Client: The target is 3-oxoacyl-ACP reductase from Pseudomonadota.

Target sequence: MQELSMNKQDCETAVITGAAGEIPAAIAKRFHDRNIRLLLSDISMEALTPLVESLGGEQSCYGMMQDVSKAEDAERLALKCQEIFGKVDYIVTAAGLYQHLPLGEIGVSEWRNSLAINLDGVFYTIQALRPLLSHRSSIVNLASLAGQRGSINHTPYATAKGGVLTLTRSLAQELSPLTRVNAVSPGLIDTRMMKSLDEIKRQNMIDSTPLQRLGRPDEVASVVDFLCSDAASYITGEAIQVNGGLYIN

Starting nanobody: QVQLQESGGGSVQAGGSLKLSCAASGRSISDLNMGWFRQAPGQDREFVATIRFNDGTLYADSVKGRFTISRDNAKNTGYLQMNSLKPEDTAVYYCAAVDAGKGFRLSGVEYWGQGTQVTVSS

Folding the sequences together gives this model.
């Protein structure tokens, strides 16, 4: 059966934004292993191209540049999706910008840029792809622990990610019954950024986590994959926290 | 068995308007994703616009803001209103459709009309 379905109208399709990031790349790999055809976007084609090639190239995976803060780039993404797939079954909004910005040091442009990327970009992408949503589609927005509880010295990011949680709830209601809309809120995940912290700081973060380790990118990706499966058919408007118990509410 | 018949083509001056119709028979258009492709001489068919089962619409960049796709389920007919026409809009326009459960794209079209000529003179 699998051989008969290659390059077929019936194949499931997905769009992933910010796909060169470590968490979204793990999501793309899981979707690829399920024979889901992919359209990946990122602001850096240099970072994105190796991932696209590793996932089979234009037999199964397409890549394009997107600045998510630009509504017109989301419109180009939707036209590409229409051209290559004509529908979208799964949308994963995973582009983000995380900056250390103490309150007294936040400039207006930094505030606006963080909201534009982390919040407005989610809206632009989903709005542009909305006409292409299939009968049994699923949207997963990457939020953050910071959106759930706030984050010292990361107020613009935390604010935007809190907005993503509310946006998820609104769209879950509006796009029902054909489209489910959920969020995933990762905590401390073992990424390049976390590896660059000094040893004491990294250990303090681990010590504060009930599971006594950082999560792996694939541990977030597996939850996204679940939300994009029939196993989650009665879940919409939800935010699943993947943080090893670091924040419990 | 679905059949699509286009009408409303013709010649106009640049800046003018035309309205194309696509009458369907054999199935209700409410169960289809419908749209338009166009083909200029020596070119491949290109996407123009689609209206999906959920009434969602999408337009090619080259026509966005100038063209409006719509449908009338009671008449089993789709429409393409073309305003502010330019010489580069000159083409044969094809109505196309697929089952509502499928993606609307060139390689996957299940039903084609015979085409209607649109000519836009300078």
């Amino acid at each position: 059966m699998q051989e008969l379905s290659m390059n077929k109208q019936d194949c499931e399709t997905a769009v992933i934004t910010g796909a060169a990031g470590e968490i979204p790349a793990a999501i793309a790999k899981r979707f690829h292993d399920r024979n889901i055809r992919l359209l990946l976007s990122d602001i850096s084609m240099e970072a994105l191209t190796p991932l696209v090639e590793s996932l089979g190239g234009e037999q199964s995976c397409y890549g394009m540049m997107q600045d998510v803060s630009k509504a017109e780039d989301a419109e180009r993404l939707a036209l590409k999706c229409q051209e290559i797939f004509g529908k979208v079954d799964y949308i994963v909004t995973a582009a983000g910008l995380y900056q250390h910005l103490p309150l007294g040091e936040i400039g207006v442009s930094e505030w606006r840029n963080s909201l534009a990327i982390n919040l407005d970009g989610v809206f632009y992408t989903i709005q542009a792809l909305r006409p292409l949503l299939s009968h049994r589609s699923s949207i997963v927005n990457l939020a953050s622990l910071a959106g759930q509880r706030g984050s010292i010295n990361h107020t613009p990011y935390a604010t935007a990610k809190g907005g993503v949680l509310t946006l998820t709830r609104s769209l879950a209601q509006e796009l029902s019954p054909l489209t489910r809309v959920n969020a995933v809120s990762p905590g401390l995940i073992d990424t390049r950024m976390m590896k660059s912290l000094d040893e004491i700081k990294r250990q303090n973060m681990i010590d504060s986590t009930p599971l006594q380790r950082l999560g792996r990118p694939d541990e977030v990706a597996s939850v996204v994959d679940f939300l994009c499966s029939d196993a989650a058919s009665y879940i919409t408007g939800e935010a699943i926290q993947v943080n090893g118990g670091l924040y419990i509410n | 068995q679905v059949q699509l018949q286009e009408s409303g083509g013709g010649s106009v001056q640049a800046g003018g308007s035309l309205k194309l119709s696509c009458a369907a028979s054999g199935r209700s258009i409410s169960d289809l994703n419908m749209g338009w492709f166009r083909q200029a001489p020596g070119q491949d068919r290109e996407f123009v616009a689609t209206i999906r089962f959920n009434d969602g619409t999408l337009y090619a960049d080259s026509v966005k803001g100038r063209f409006t796709i719509s449908r009338d389920n009671a008449k089993n007919t789709g429409y393409l209103q073309m305003n502010s026409l330019k010489p580069e809009d000159t083409a044969v326009y094809y109505c196309a459709a697929v089952d509502a459960g499928k993606g609307f794209r060139l390689s996957g079209v299940e039903y084609w009309g015979q085409g209607t000529q649109v000519t836009v003179s300078s």

Consultant: Every structure and every change in binding discussed here is a computer prediction, with no laboratory measurement behind it.

Client: With each chain numbered sequentially, the first design makes the edit R105->K in the binder's CDR3. What happens?

Consultant: The modelled interaction gets stronger, and this design becomes the baseline, the one that further edits build on. The binder's R105 lies against the target's F85 and hydrogen bonds to the backbone of I84, but it also sits near the target's R37, another positive charge. K105 keeps all of these contacts, including the unfavorable neighbor. Lysine's smaller charged group may be easier to accommodate there, though the contacts themselves don't explain the gain.

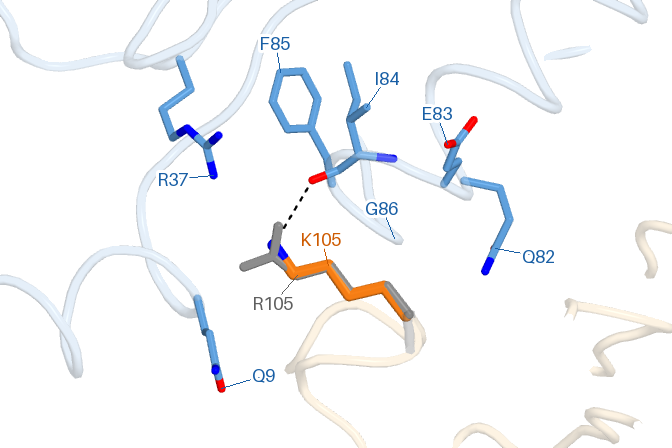
The binder's R105->K, with the old side chain in gray, the new one in orange, and target residues including R37, I84 and F85 in blue. The close-ups each come from a single predicted structure, whose polar contacts are dashed; a bond that most other predictions lack is treated as absent in the text.

Client: What about K105->H at the same position?

Consultant: The modelled interaction becomes much weaker, so K105 stays. With histidine, the binder has no reliable placement on the target, leaving no new contacts to inspect. Histidine is mostly neutral and should ease the repulsion from the target's R37, so charge alone seems not to govern this position. Reaching the target's I84 and F85 may take a long, flexible side chain.

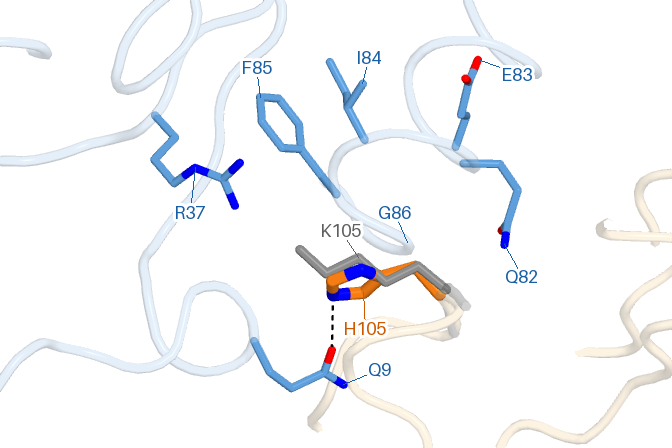
The binder's K105->H, shown with target residues including R37, I84 and F85.

Client: The next design combines R52->K and Y59->I, both in CDR2. How does it fare?

Consultant: It has a far weaker modelled interaction, and neither edit is kept. In the baseline, the binder's R52 hydrogen bonds to the backbone of the target's G86 and P131 and rests against P131 and L132. The binder's Y59 only grazes the target's L79. The variant cannot be positioned with confidence. Lysine may fail to reproduce the contacts of arginine's broad, flat end, but the loss could also come from replacing Y59.

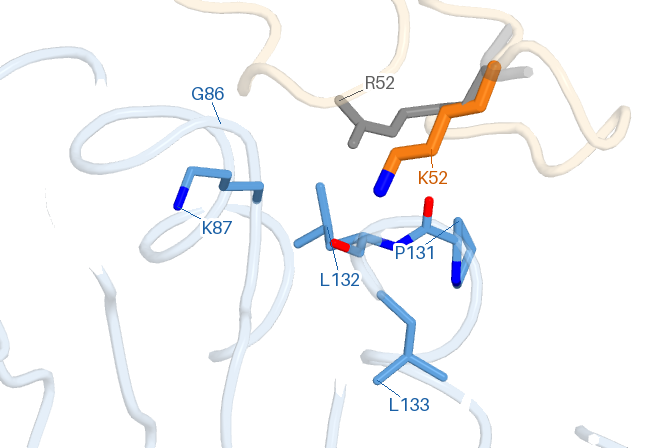
The binder's R52->K, with the variant laid onto the earlier design's pose beside target residues including G86, P131 and L132.

Client: And F104->M, in CDR3?

Consultant: That makes the modelled interaction much weaker, and the baseline keeps F104. This binder residue uses its backbone to hydrogen bond with the target's Q82 and the backbone of G86. Methionine preserves those bonds, and the binder's D61 even gains a contact with the target's L79, so the contacts don't account for the drop. One possibility is that the phenyl ring helps hold CDR3 in shape.

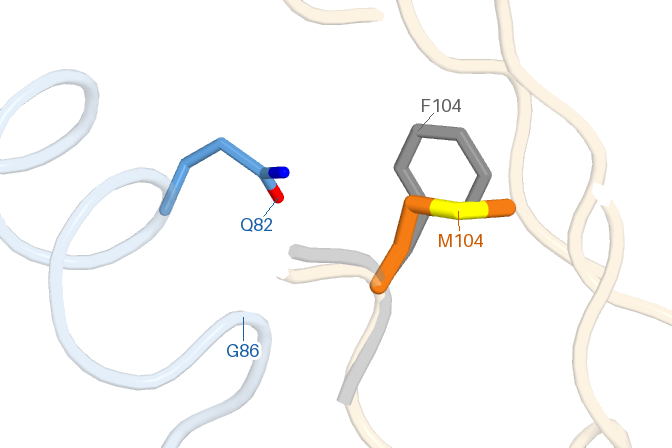
The binder's F104->M, with the target's Q82 and G86.

Client: What comes of I29->V in CDR1 together with T57->I in CDR2?

Consultant: The modelled interaction strengthens, and both edits enter the baseline. Binder position 29 has no consistent contact with the target as either isoleucine or valine. Position 57 just brushes the target's P131, before and after. Trimming one hydrophobic side chain and making another position more hydrophobic could alter how the loops settle, but no new contact explains the result, and neither edit can be credited alone.

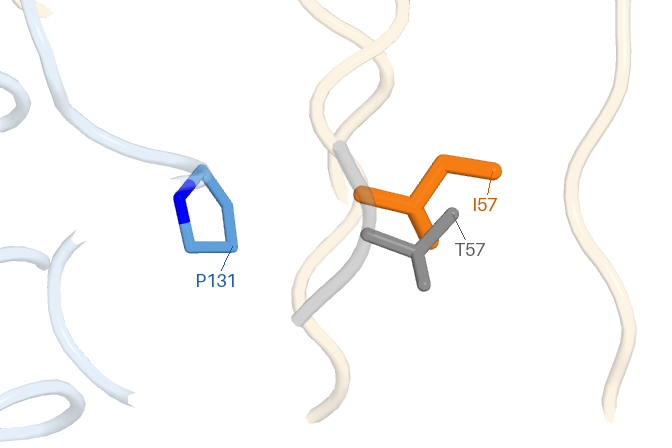
The binder's T57->I, next to the target's P131.

Client: How does N54->D, in CDR2, compare with that baseline?

Consultant: It weakens the modelled interaction, so N54 is retained. The binder's N54 lies against the target's L178, whereas D54 forms a salt bridge with the target's R130. Meanwhile, the binder's R52 loses its hydrogen bonds to the backbone of G86 and P131 and its contact with L132. It now rests on P131, near the like charge of R130, and the binder's F47 picks up the target's L79. The rearrangement around R52 plausibly costs more than the salt bridge brings, so an attractive new pair has to be judged along with its effect on the neighbors.

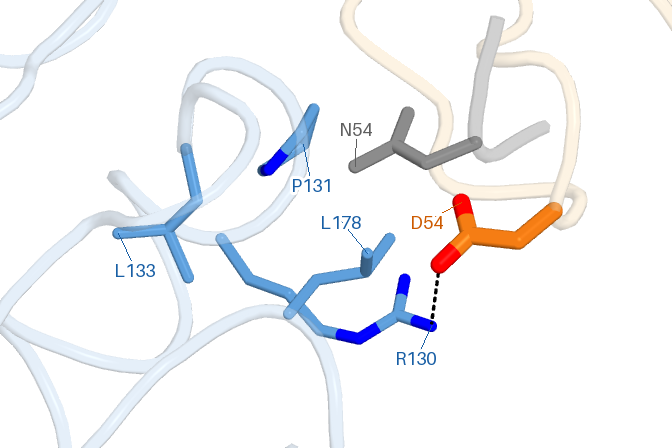
The binder's N54->D, with the target's R130, P131, L133 and L178.

Client: Suppose CDR2 takes G56->R and L58->Y together.

Consultant: Then the modelled interaction is far weaker, and the baseline stands. The binder's G56 lightly touches the target's R130 and P131, while its L58 sits against the target's Q82 and L132. No dependable binding arrangement emerges for the variant. Arginine could bring a positive charge close to R130, and tyrosine could crowd the space that leucine fills. Either edit, or both, might be responsible.

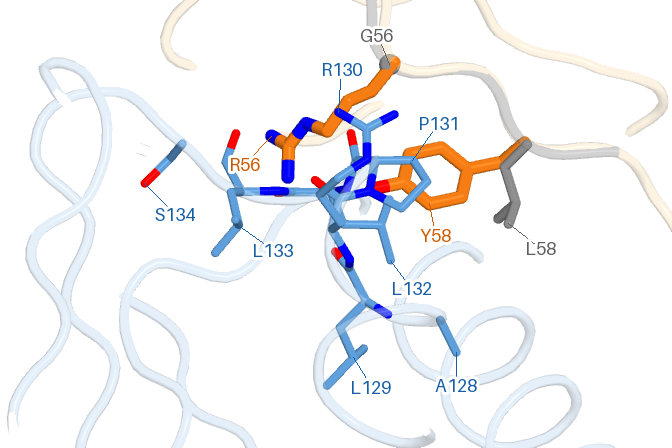
The binder's G56->R and L58->Y, with the variant laid onto the earlier design's pose near target residues including R130, P131 and L132.

Client: What does F53->H do in CDR2?

Consultant: The modelled interaction weakens sharply, and the edit is dropped. The binder's F53 packs against the target's H135 and L178, but with histidine it is unclear where the binder sits. Histidine is still aromatic, yet it is smaller and more polar. That suggests a ring alone is not enough for this patch, and that phenylalanine's hydrophobic surface matters.

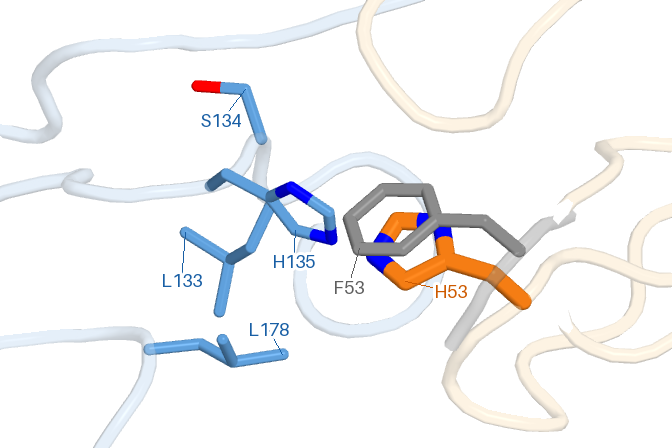
The binder's F53->H, with the target's L133, S134, H135 and L178.

Client: Another design pairs R52->V with L58->Y. What is the result?

Consultant: A much weaker modelled interaction, with neither edit carried forward. The binder's R52 and L58 both contact the target's L132, and the variant has no trustworthy pose. Valine's side chain is short and cannot supply arginine's hydrogen bonds to the target's G86 and P131. L58->Y also appears in the earlier loss with G56->R, which casts suspicion on it, but neither design isolates its effect.

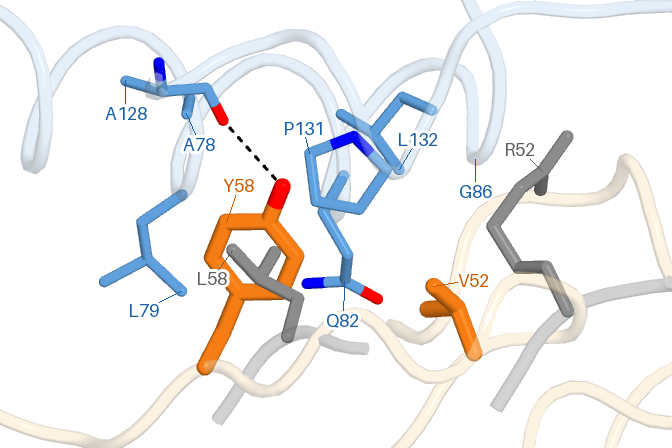
The binder's R52->V and L58->Y, among target residues including Q82, G86, P131 and L132.

Client: And F53->G?

Consultant: Here the modelled interaction gets far weaker, so F53 remains. Glycine removes the entire side chain that meets the target's H135 and L178, and the prediction no longer settles on a convincing complex. Lost packing is the simplest reading, although glycine may also make CDR2 too flexible.

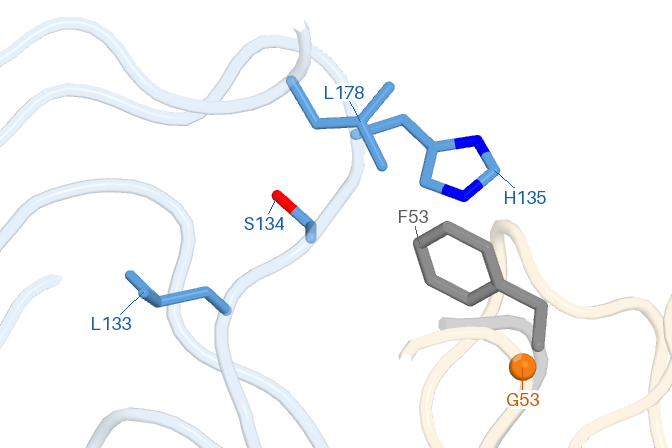
The binder's F53->G, beside target residues including H135 and L178.

Client: What happens with G56->Y and I57->V, neighbors in CDR2?

Consultant: Together they greatly weaken the modelled interaction, and the baseline keeps G56 and I57. Where glycine only skims the target's R130 and P131, the binder's Y56 packs against them. V57 has the same marginal contact with P131 as isoleucine. Elsewhere, the binder's D61 ends up near the target's E75, bringing negative charges together. That repulsion, or loop strain from replacing glycine, might outweigh the added packing, and a cost from I57->V cannot be excluded.

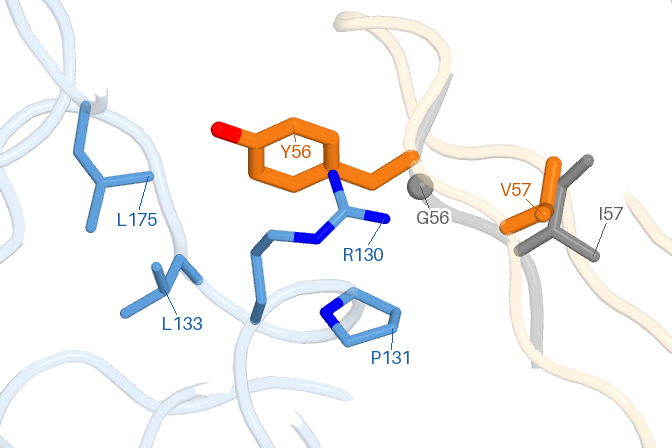
The binder's G56->Y and I57->V, with the target's R130, P131, L133 and L175.

Client: How about F53->I?

Consultant: The modelled interaction is much weaker, and the baseline is unchanged. The binder loses its well-defined position, so nothing shows whether isoleucine can meet the target's H135 and L178 as F53 does. Hydrophobic character alone appears insufficient. Taken with histidine and glycine, this points to a need for a side chain that is large, flat and nonpolar.

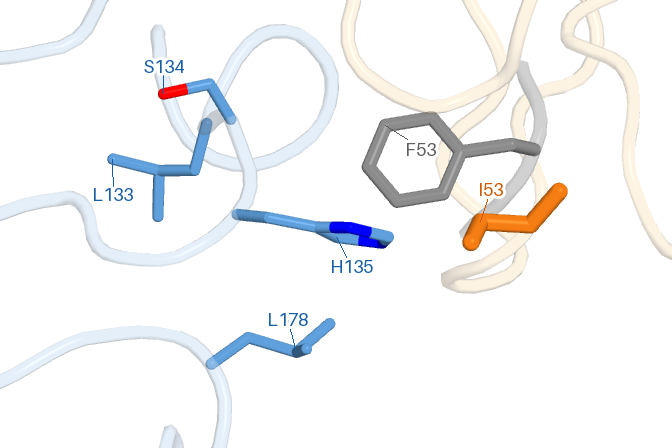
The binder's F53->I, shown with the target's L133, S134, H135 and L178.

Client: Back in CDR3, what is the effect of F104->Y?

Consultant: It leaves the modelled interaction far weaker, so F104 stays. The baseline's hydrogen bonds from this position to the target's Q82 and G86 use backbone atoms, which tyrosine also has, yet the variant cannot be placed reliably. The only addition is a hydroxyl. Alongside the methionine result, this suggests the ring occupies a space sensitive to shape or polarity, though its target contacts don't show why.

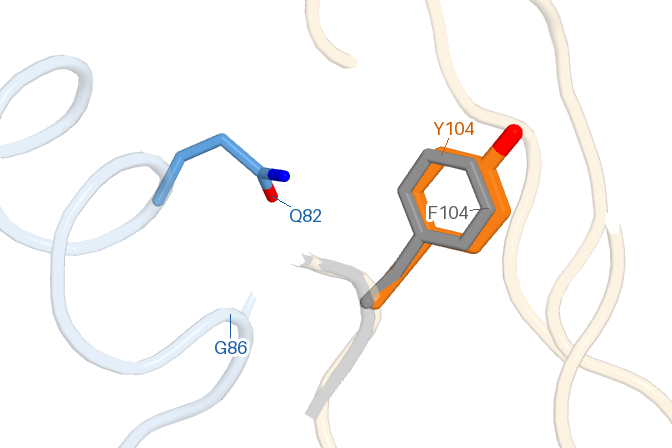
The binder's F104->Y, near the target's Q82 and G86.

Client: What about R52->F, by itself, in CDR2?

Consultant: The modelled interaction gets stronger, and F52 joins the baseline. The binder gives up arginine's hydrogen bonds to the backbone of the target's G86 and P131, and the new ring lies against P131 and L132. The binder's N54 gains a hydrogen bond to the P131 backbone, while its K102 loses contact with the target's D10. Proline and leucine offer a nonpolar surface that probably suits phenylalanine, with N54 taking over part of the polar role. Arginine and phenylalanine both have a flat group that lysine and valine lack, but the designs with those residues each carry another edit, so the comparison is tentative.

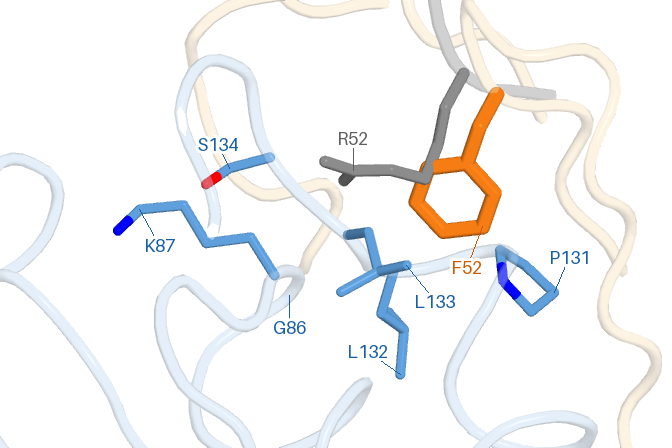
The binder's R52->F, with target residues including G86, P131 and L132.

Client: How does F104->N fare on that baseline?

Consultant: With this edit the modelled interaction weakens greatly, and it is not kept. Asparagine could in principle make the same backbone hydrogen bonds to the target's Q82 and G86, but the complex is too uncertain to tell. A small polar side chain, like methionine and tyrosine, may be unable to support the loop as phenylalanine does.

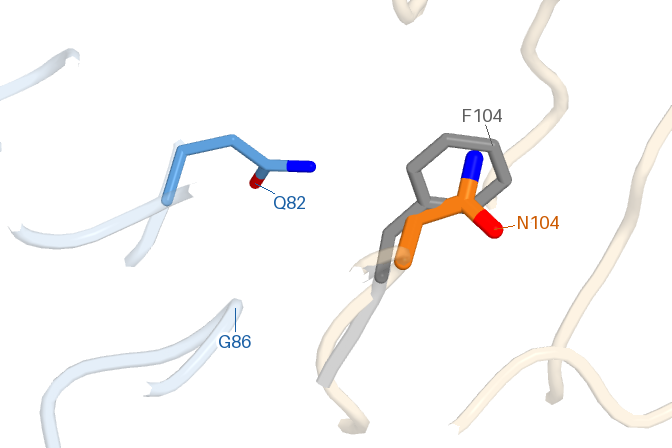
The binder's F104->N, alongside the target's Q82 and G86.

Client: And F53->M combined with D55->S, in CDR2?

Consultant: The modelled interaction comes out much weaker, and both edits are discarded. The binder's M53 still meets the target's H135 but lacks phenylalanine's contact with L178. Binder position 55 only just reaches the target's R130, whether it is aspartate or serine. Losing L178 fits the other results at position 53, although removing a negative charge near R130 may contribute too.

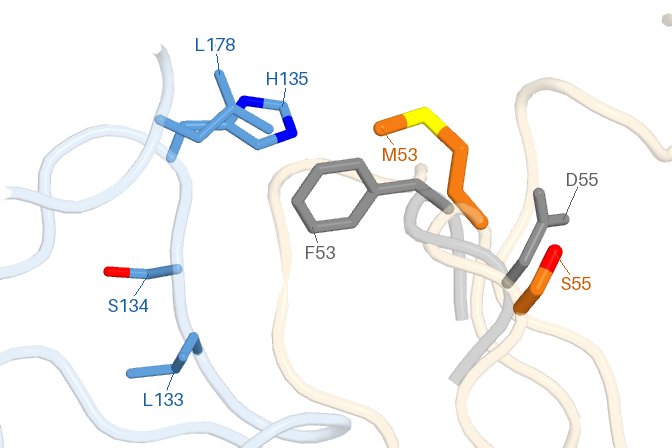
The binder's F53->M and D55->S, with target residues including H135 and L178.

Client: Which design is best overall?

Consultant: The one carrying I29->V, R52->F, T57->I and R105->K. Its modelled interaction is much stronger than the starting nanobody's, and its interface is predicted with confidence.

Final sequence: QVQLQESGGGSVQAGGSLKLSCAASGRSVSDLNMGWFRQAPGQDREFVATIFFNDGILYADSVKGRFTISRDNAKNTGYLQMNSLKPEDTAVYYCAAVDAGKGFKLSGVEYWGQGTQVTVSS

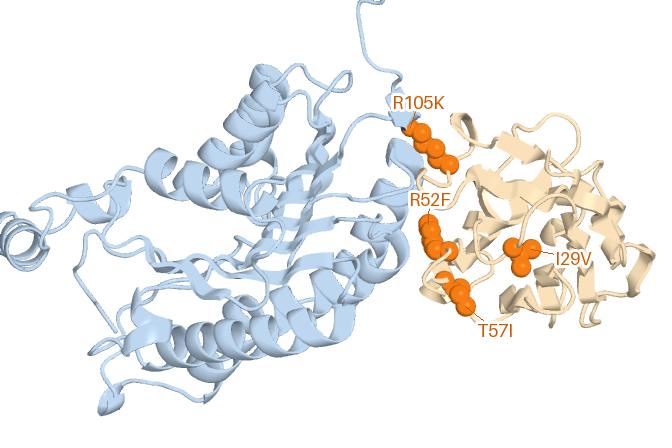
The whole final complex, with the target in pale blue, the binder in pale orange, and the side chains that differ from the start as orange spheres.

Client: So what does this target want from a binder?

Consultant: In CDR2, the predictions favor nonpolar packing: F52 on the target's P131 and L132, F53 across H135 and L178, and L58 against Q82, P131 and L132. They prefer a neutral N54, which hydrogen bonds to the backbone of the target's R130 and P131. V29 and I57 are favored as a pair, for reasons the contacts leave open.

In CDR3, they favor phenylalanine at 104, its backbone bonded to the target's Q82 and G86, and lysine at 105, reaching I84 and F85 despite nearby R37. The binder's K102 also touches the target's Q9. From the framework, F47 rests on the target's Q82 and K64 forms a salt bridge with E75, though no edit tests these supporting positions.

The predictions argue against replacing F53 or F104, even with similar residues, and against histidine at 105 or aspartate at 54. Bulky residues at 56 and tyrosine at 58 also look unfavorable, with less certainty because they appear only in combined edits.